Biochemist: The feature that stands out at this site is an exposed tyrosine, with a phenylalanine beside it on a strand of the target, a leucine-rich repeat domain-containing protein from Proteus terrae. The binder is a nanobody, and both chains are numbered straight along the sequences given here.

Target sequence: MLHQHSTSKSKSKSKSELNLDSADHKEIDSFITSPSLYTVISAYNNQLAHIPIEIEKLTQLQMLDLGHNKINHIIDEIGKLKELQFIYLSDNNLG

Starting nanobody sequence: EVQLVESGGGVVQPGGSLRLSCVASRIDLSDYDMAWYRQTPGNQRDWLATIDTEGTTKYADSVKGRFTVSRDNAKNTVYLQMNSLRPEDTALYYCRDYWYDYWGQGTLVTVSS

The two are predicted to dock like this:
Amino acid sequence: MLHQHSTSKSKSKSKSELNLDSADHKEIDSFITSPSLYTVISAYNNQLAHIPIEIEKLTQLQMLDLGHNKINHIIDEIGKLKELQFIYLSDNNLG
Amino acid sequence: EVQLVESGGGVVQPGGSLRLSCVASRIDLSDYDMAWYRQTPGNQRDWLATIDTEGTTKYADSVKGRFTVSRDNAKNTVYLQMNSLRPEDTALYYCRDYWYDYWGQGTLVTVSS
């Protein structure tokens, strides 16, 4: 096996920020591959109709920018995010 | 019309410092959370720093410890102090208002020897 003869880089949590801005996304759940690692998720200026389905798994999330989308309601699971300090939902359909 | 105008960009050597300003007209910045972003050609805008109305800040990992966002509400201005600049910091820098989603036109920072 190559395991013994290769020098591999240590697997580390080196990227905790996810930038999905301005890419015409209709959902972003498929991009959230390591939910417990992200501290910042930005999906500004997309076509999202709802907040990510598994948002409660984002236990380290400190900042969420979902501005300029088509979100029409806020889900109660956001209240479970104890580290969340910054949430932006401007220019959505929340009225 | 609300306008956000960035200034203070320029050419600087690696390890140098610059202070960017974002001056607002026709809105009172003391009421709004503000951010700095940057953009390189062919890439989306990258978030760098946020400052809320109470002065609480958050930084992207790539700039934490090197960049400082601040506000001077009497001058209706938000600043970005950039220290220990690196060639990868070369970009067009924008400020953003989170409530109305206004953006400035940007100020260019070039870090080159």

Structural biologist: That tyrosine is Y88, and its neighbor is F86. Every structure and every effect we discuss is computed; nobody has measured this binding. In the starting model, CDR1, CDR2 and CDR3 all reach the Y88 side of the site, while framework residues Q44, R45 and D61 hold the target's N-terminal stretch around S16, E17, N19 and D21.

Biochemist: Start in CDR3. The binder's Y98 lies against M63 and Y88 of the target, and its backbone hydrogen-bonds to S90. Is binding worse or better with Y98F?

Structural biologist: Worse, and by a wide margin, in the prediction. The starting design stays the running best. With F98 the model no longer settles on a placement it trusts, so there are no new contacts to read. The mutation removes only a hydroxyl, and that hydroxyl has no listed partner on the target, so the contacts don't explain the size of the loss.

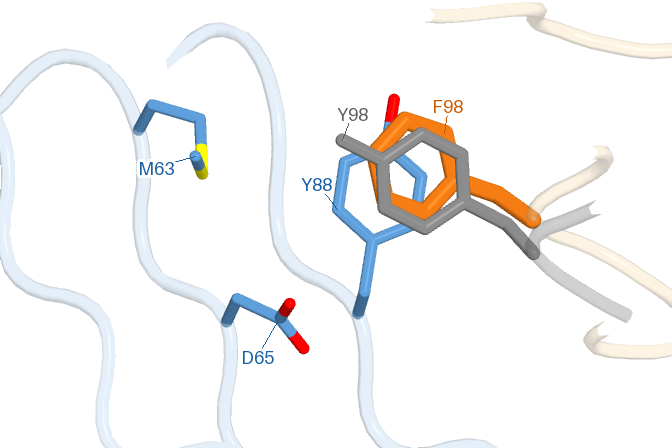
Close-up of Y98F, with the old side chain in gray, the new one in orange and target residues M63, D65 and Y88 in blue. Dashes in these pictures mark polar contacts in a single prediction; some don't hold up in repeat predictions, and the text doesn't count them.

Biochemist: Stay in CDR3. D101 touches Y44 of the target and hydrogen-bonds to S90, with the target's acidic D91 close by. Could you give me your verdict on D101N: a help, a hindrance, or neither?

Structural biologist: A large hindrance, as predicted, so the running best is still the starting design. Again the modelled complex loses its trusted placement. Asparagine is about the same size as aspartate and stays polar, and it would remove a negative charge near D91. Nothing in the contacts accounts for this result.

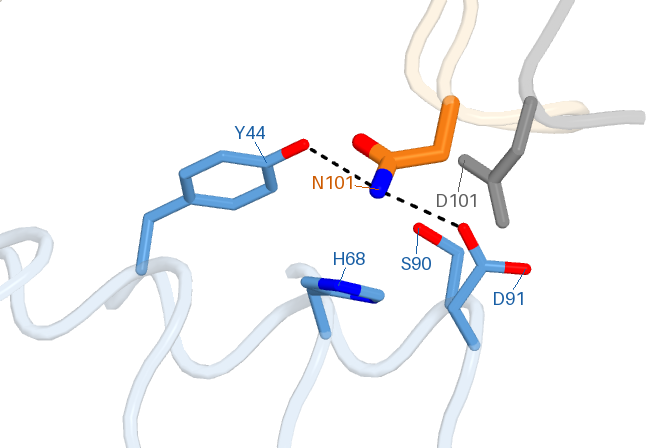
Close-up of D101N, with target residues Y44, H68, S90 and D91.

Biochemist: Back to Y98, still facing M63 and Y88 and still bonded to S90 through its backbone. What happens to binding when the binder carries Y98R?

Structural biologist: It probably deteriorates badly, by the prediction, and the candidate is dropped. No dependable placement comes out for R98 either. Arginine gives up the aromatic ring and adds a positive charge, which may suit the space by M63 and Y88 poorly. Yet phenylalanine keeps a ring and also falls far behind, so a ring alone doesn't seem to be enough here.

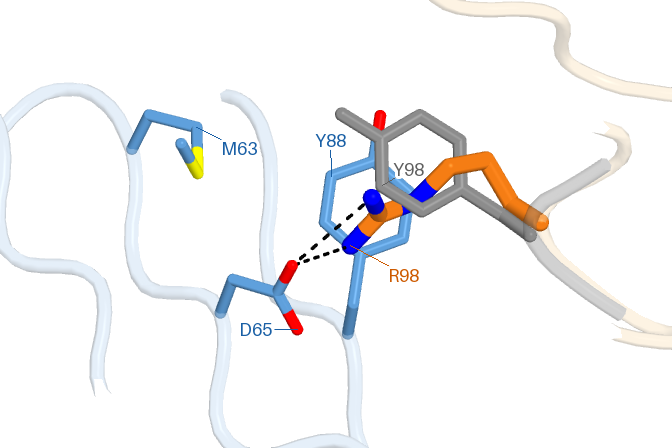
Close-up of Y98R, with target residues M63, D65 and Y88.

Biochemist: Now CDR2. K58 hydrogen-bonds to the target's Q62 and lies along Q62 and F86. Is the K58L variant a poorer binder than the running best?

Structural biologist: No, it is predicted to be a better one, and K58L is carried forward. L58 gives up the hydrogen bond but still covers Q62 and F86, and it now reaches M63 as well. The likely reason is that a greasy side chain suits the M63 and F86 surface better than a charged one.

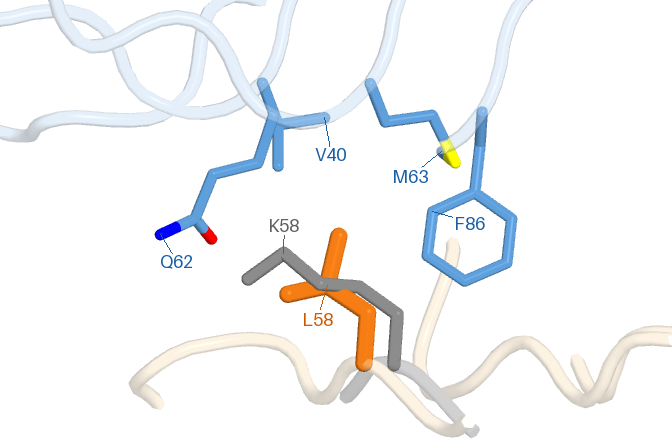
Close-up of K58L, with target residues V40, Q62, M63 and F86.

Biochemist: In CDR1, D33 hydrogen-bonds to Y88 and rests against it. With K58L in place, is binding worse or better with D33A?

Structural biologist: Far worse, according to the prediction, so the running best keeps D33. A33 still touches Y88, but the hydrogen bond is gone. Losing that polar partner for the tyrosine is the probable cause.

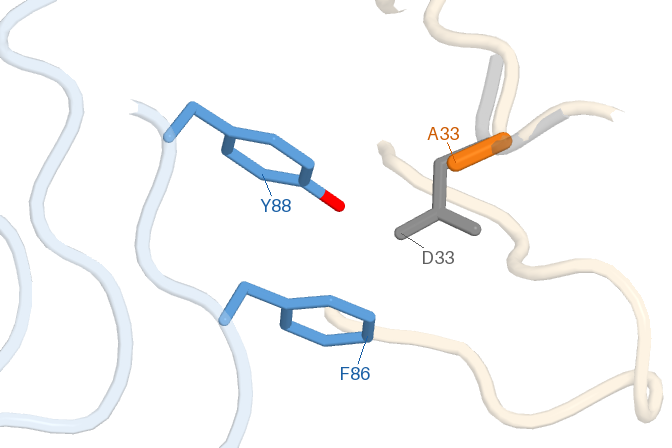
Close-up of D33A, with target residues F86 and Y88.

Biochemist: D52, in CDR2, sits against F86 and has no polar partner on the target. What's your verdict on D52N?

Structural biologist: A help, the model expects, and D52N joins K58L in the running best. N52 makes the same contact with F86 as before, so the contact list doesn't show where the gain comes from. One possibility is charge: the target has several acidic residues around this site, and the binder now brings one negative charge fewer.

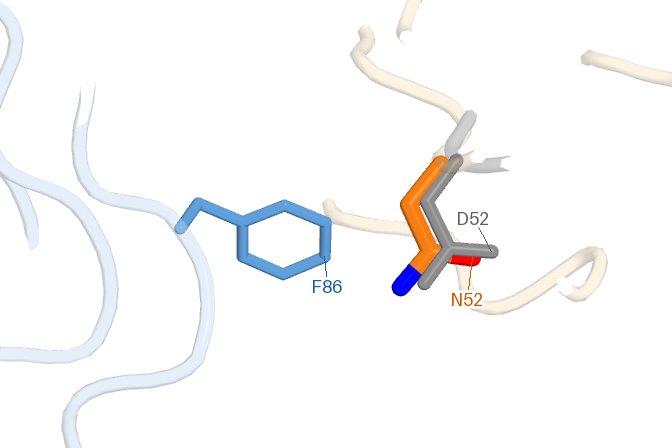
Close-up of D52N, with target residue F86.

Biochemist: Return to D33, with its hydrogen bond to Y88 and its contact with the same residue. What happens to binding with D33P?

Structural biologist: A steep drop is predicted, and the running best is unchanged. The model can't place this complex with any confidence. Proline has no polar side chain to offer Y88, and it also stiffens the backbone, so either could be responsible.

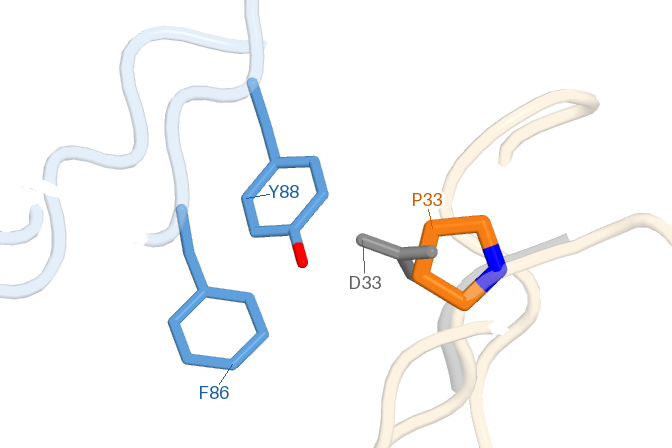
Close-up of D33P, with target residues F86 and Y88.

Biochemist: What about keeping the acid and lengthening it? D33 bonds to Y88 and packs against it. Is the D33E variant a poorer binder than the running best?

Structural biologist: Yes, a poorer one by the prediction, though the loss is smaller than with alanine or proline. D33 stays. E33 keeps both the hydrogen bond and the contact with Y88, so the kinds of contact are the same. The extra length may simply fit less well.

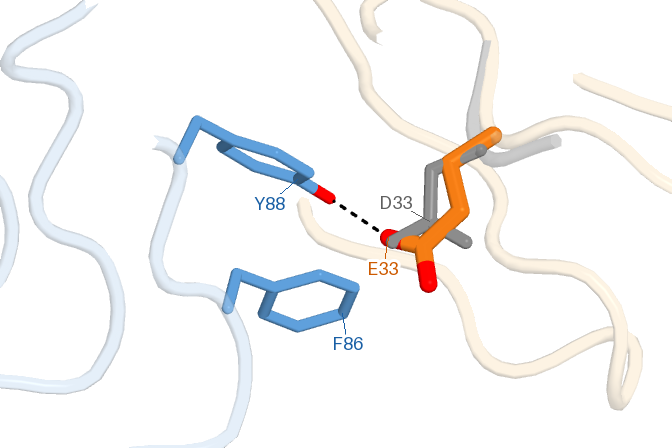
Close-up of D33E, with target residues F86 and Y88.

Biochemist: Let me bring back D101N, now alongside K58L and D52N. In this running best, D101 touches Y44 and H68 of the target and hydrogen-bonds to H68 and S90. Is binding worse or better?

Structural biologist: Better, in the prediction, so D101N is carried forward this time. N101 keeps Y44 and the hydrogen bond to S90 but lets go of H68. Elsewhere, T50 now touches Y88, and the backbone of W99 bonds to S90. Asparagine keeps its polar character without adding a negative charge near D91, which may help. The same mutation did very badly in the starting design, though, so its effect seems to depend on the background, and the contacts don't tell us why.

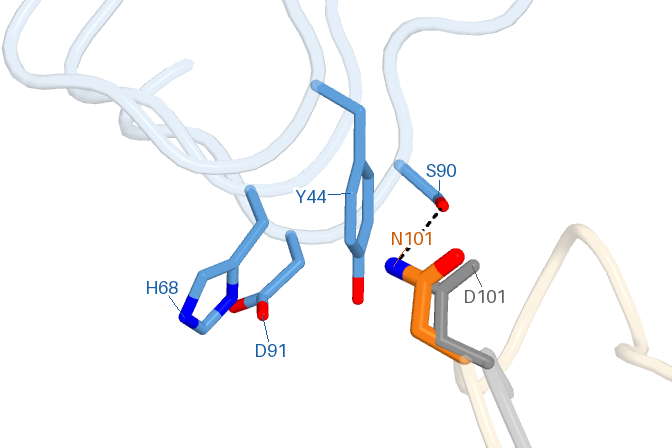
Close-up of D101N in the newer background, with target residues Y44, H68, S90 and D91.

Biochemist: At the edge of CDR2, Y59 comes near the target's E17 without making a real contact. Your verdict on Y59K: a help, a hindrance, or neither?

Structural biologist: Neither, really; predicted binding is about level, and the running best keeps Y59. K59 is just as marginal. Lysine could in principle attract an acid like E17, but the model shows no salt bridge, which fits the flat result.

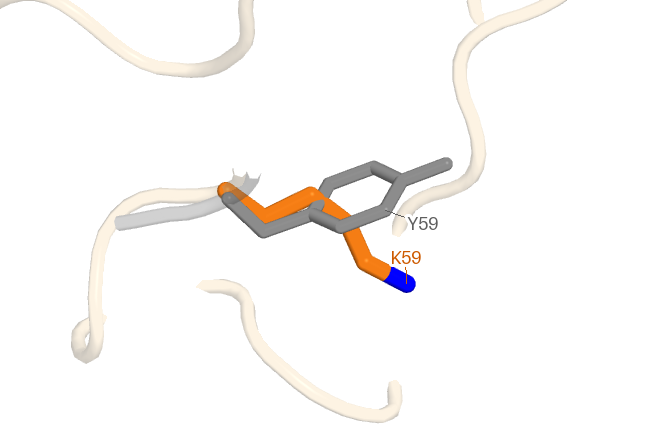
Close-up of Y59K, where no target residue is close enough to be drawn.

Biochemist: In CDR3, R96 lies against Y44 and forms a salt bridge with the target's D65. What happens to binding with R96H?

Structural biologist: It probably deteriorates, on the model's evidence, and R96 stays. H96 still covers Y44, but the salt bridge to D65 is lost. That missing charge pair is the simplest explanation.

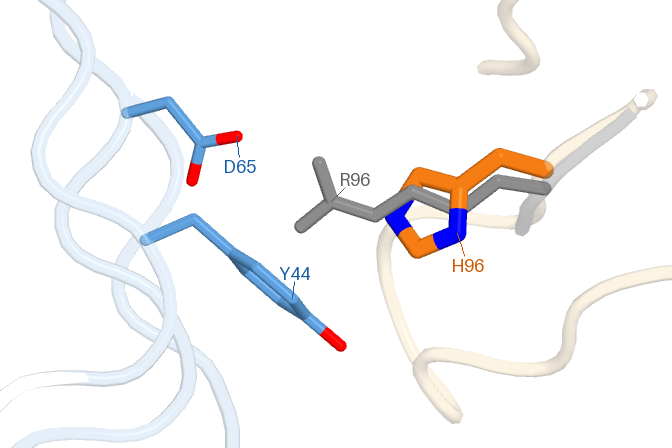
Close-up of R96H, with target residues Y44 and D65.

Biochemist: D33P again, this time with K58L, D52N and D101N all present. D33 still bonds to Y88 and leans on it. Is this variant a poorer binder than the running best?

Structural biologist: Yes, much poorer by the prediction, and D33 is kept. Once more the model finds no placement it can stand behind. The newer background doesn't rescue proline, which still lacks a polar group for Y88.

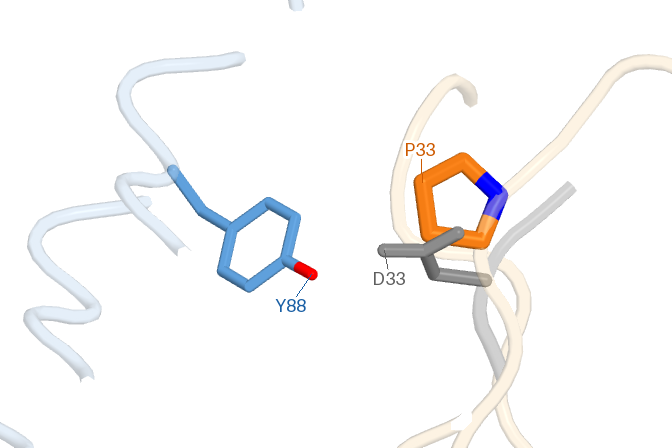
Close-up of D33P in the newer background, with target residue Y88.

Biochemist: W99, in CDR3, reaches S90 only through a backbone hydrogen bond. Is binding worse or better with W99L?

Structural biologist: Neither; it is predicted to be essentially unchanged, so W99 remains in the running best. L99 makes the same backbone bond to S90. Since the side chain has no listed contact with the target, swapping it would be expected to matter little.

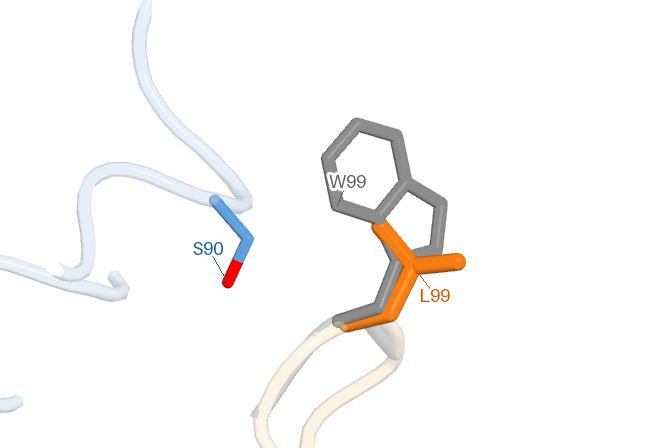
Close-up of W99L, with target residue S90.

Biochemist: T57, in CDR2, only grazes F86. What's your verdict on T57I?

Structural biologist: Neither a help nor a hindrance, as far as the prediction goes, and T57 stays. I57 sits at the same fringe of F86, so its added greasy bulk finds little to cover. Y98 does pick up contact with M63, but without any visible benefit.

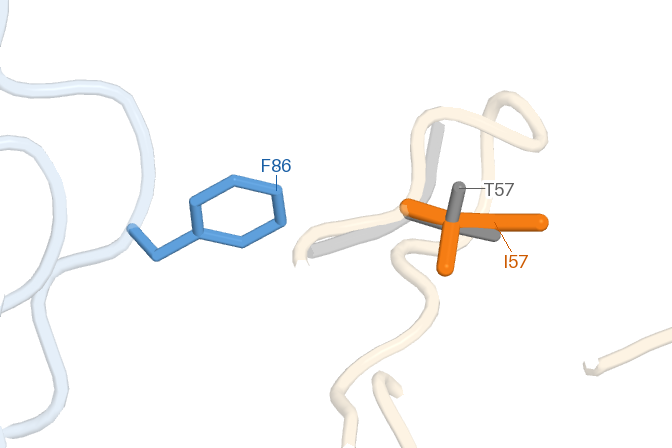
Close-up of T57I, with target residue F86.

Biochemist: L58 now covers Q62, M63 and F86. What happens to binding when the binder carries L58N?

Structural biologist: It is predicted to fall sharply, so leucine is retained. N58 still touches F86 but loses Q62 and M63. A smaller, polar side chain is probably a poor match for this largely greasy patch.

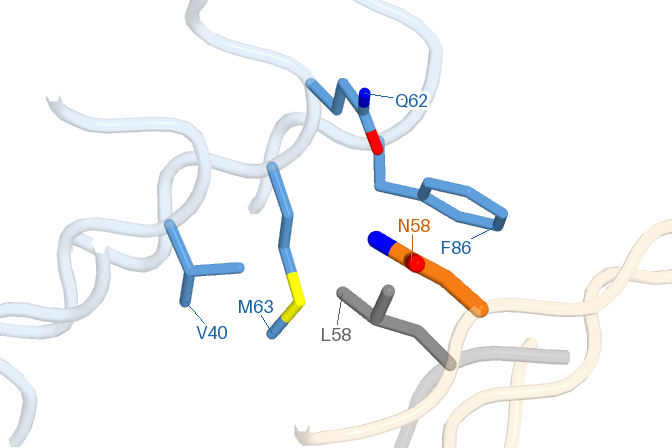
Close-up of L58N, with target residues V40, Q62, M63 and F86.

Biochemist: And D33A once more, in the newer background, where D33 keeps its hydrogen bond to Y88 and its contact there. Is it a poorer binder than the running best?

Structural biologist: Yes, far poorer in the prediction, and D33 holds its place. A33 still touches Y88 but has no hydrogen bond to it, the same pattern as before. Contact alone apparently doesn't make up for the missing polar partner.

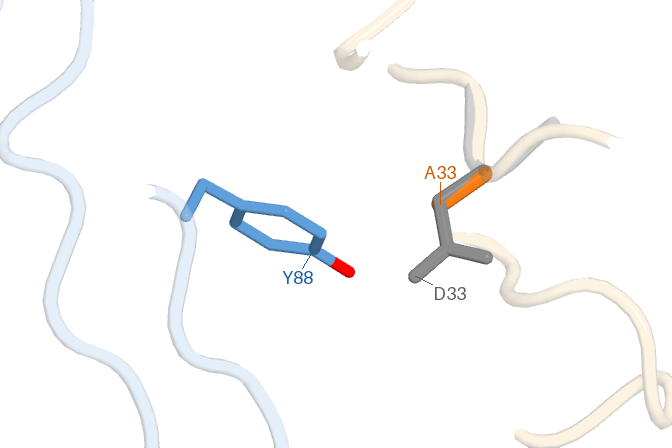
Close-up of D33A in the newer background, with target residue Y88.

Biochemist: So which design comes out on top?

Structural biologist: The one carrying K58L, D52N and D101N, which is predicted to bind far better than the starting design.

Best design sequence: EVQLVESGGGVVQPGGSLRLSCVASRIDLSDYDMAWYRQTPGNQRDWLATINTEGTTLYADSVKGRFTVSRDNAKNTVYLQMNSLRPEDTALYYCRDYWYNYWGQGTLVTVSS

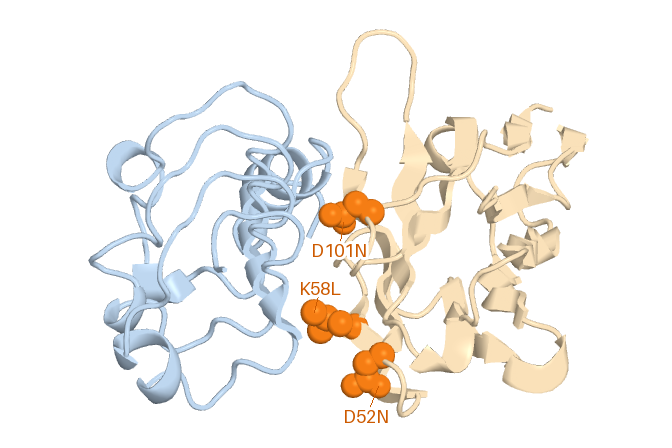
The whole complex, with the target in pale blue, the binder in pale orange and the side chains that differ from the start as orange spheres.

Biochemist: What does this target want from a binder, then?

Structural biologist: At position 33, facing Y88, the predictions favor a short acid. Glutamate costs something, while alanine and proline cost a great deal. At 58, over Q62, M63 and F86, they favor a greasy side chain: leucine beats both lysine and asparagine. At 96, they favor arginine, which can pair with D65 while covering Y44.

Biochemist: And the rest of CDR3?

Structural biologist: Keep tyrosine at 98, since phenylalanine and arginine both do very badly, though we can't say exactly why. At 101, asparagine is favored only in the background with K58L and D52N, so treat it as conditional. At 52, asparagine is favored over aspartate, with charge as no more than a guess.

Biochemist: Where is there room to change things?

Structural biologist: Positions 57, 59 and 99 tolerated the one swap tried at each, so they look like places to adjust other properties. The framework contacts, from Q44 and R45 to N19, W47 to V40 and M63, D61 to S14, S16 and E17, and W103 to Y44, were never varied. They look worth keeping, but their importance is untested even in the predictions.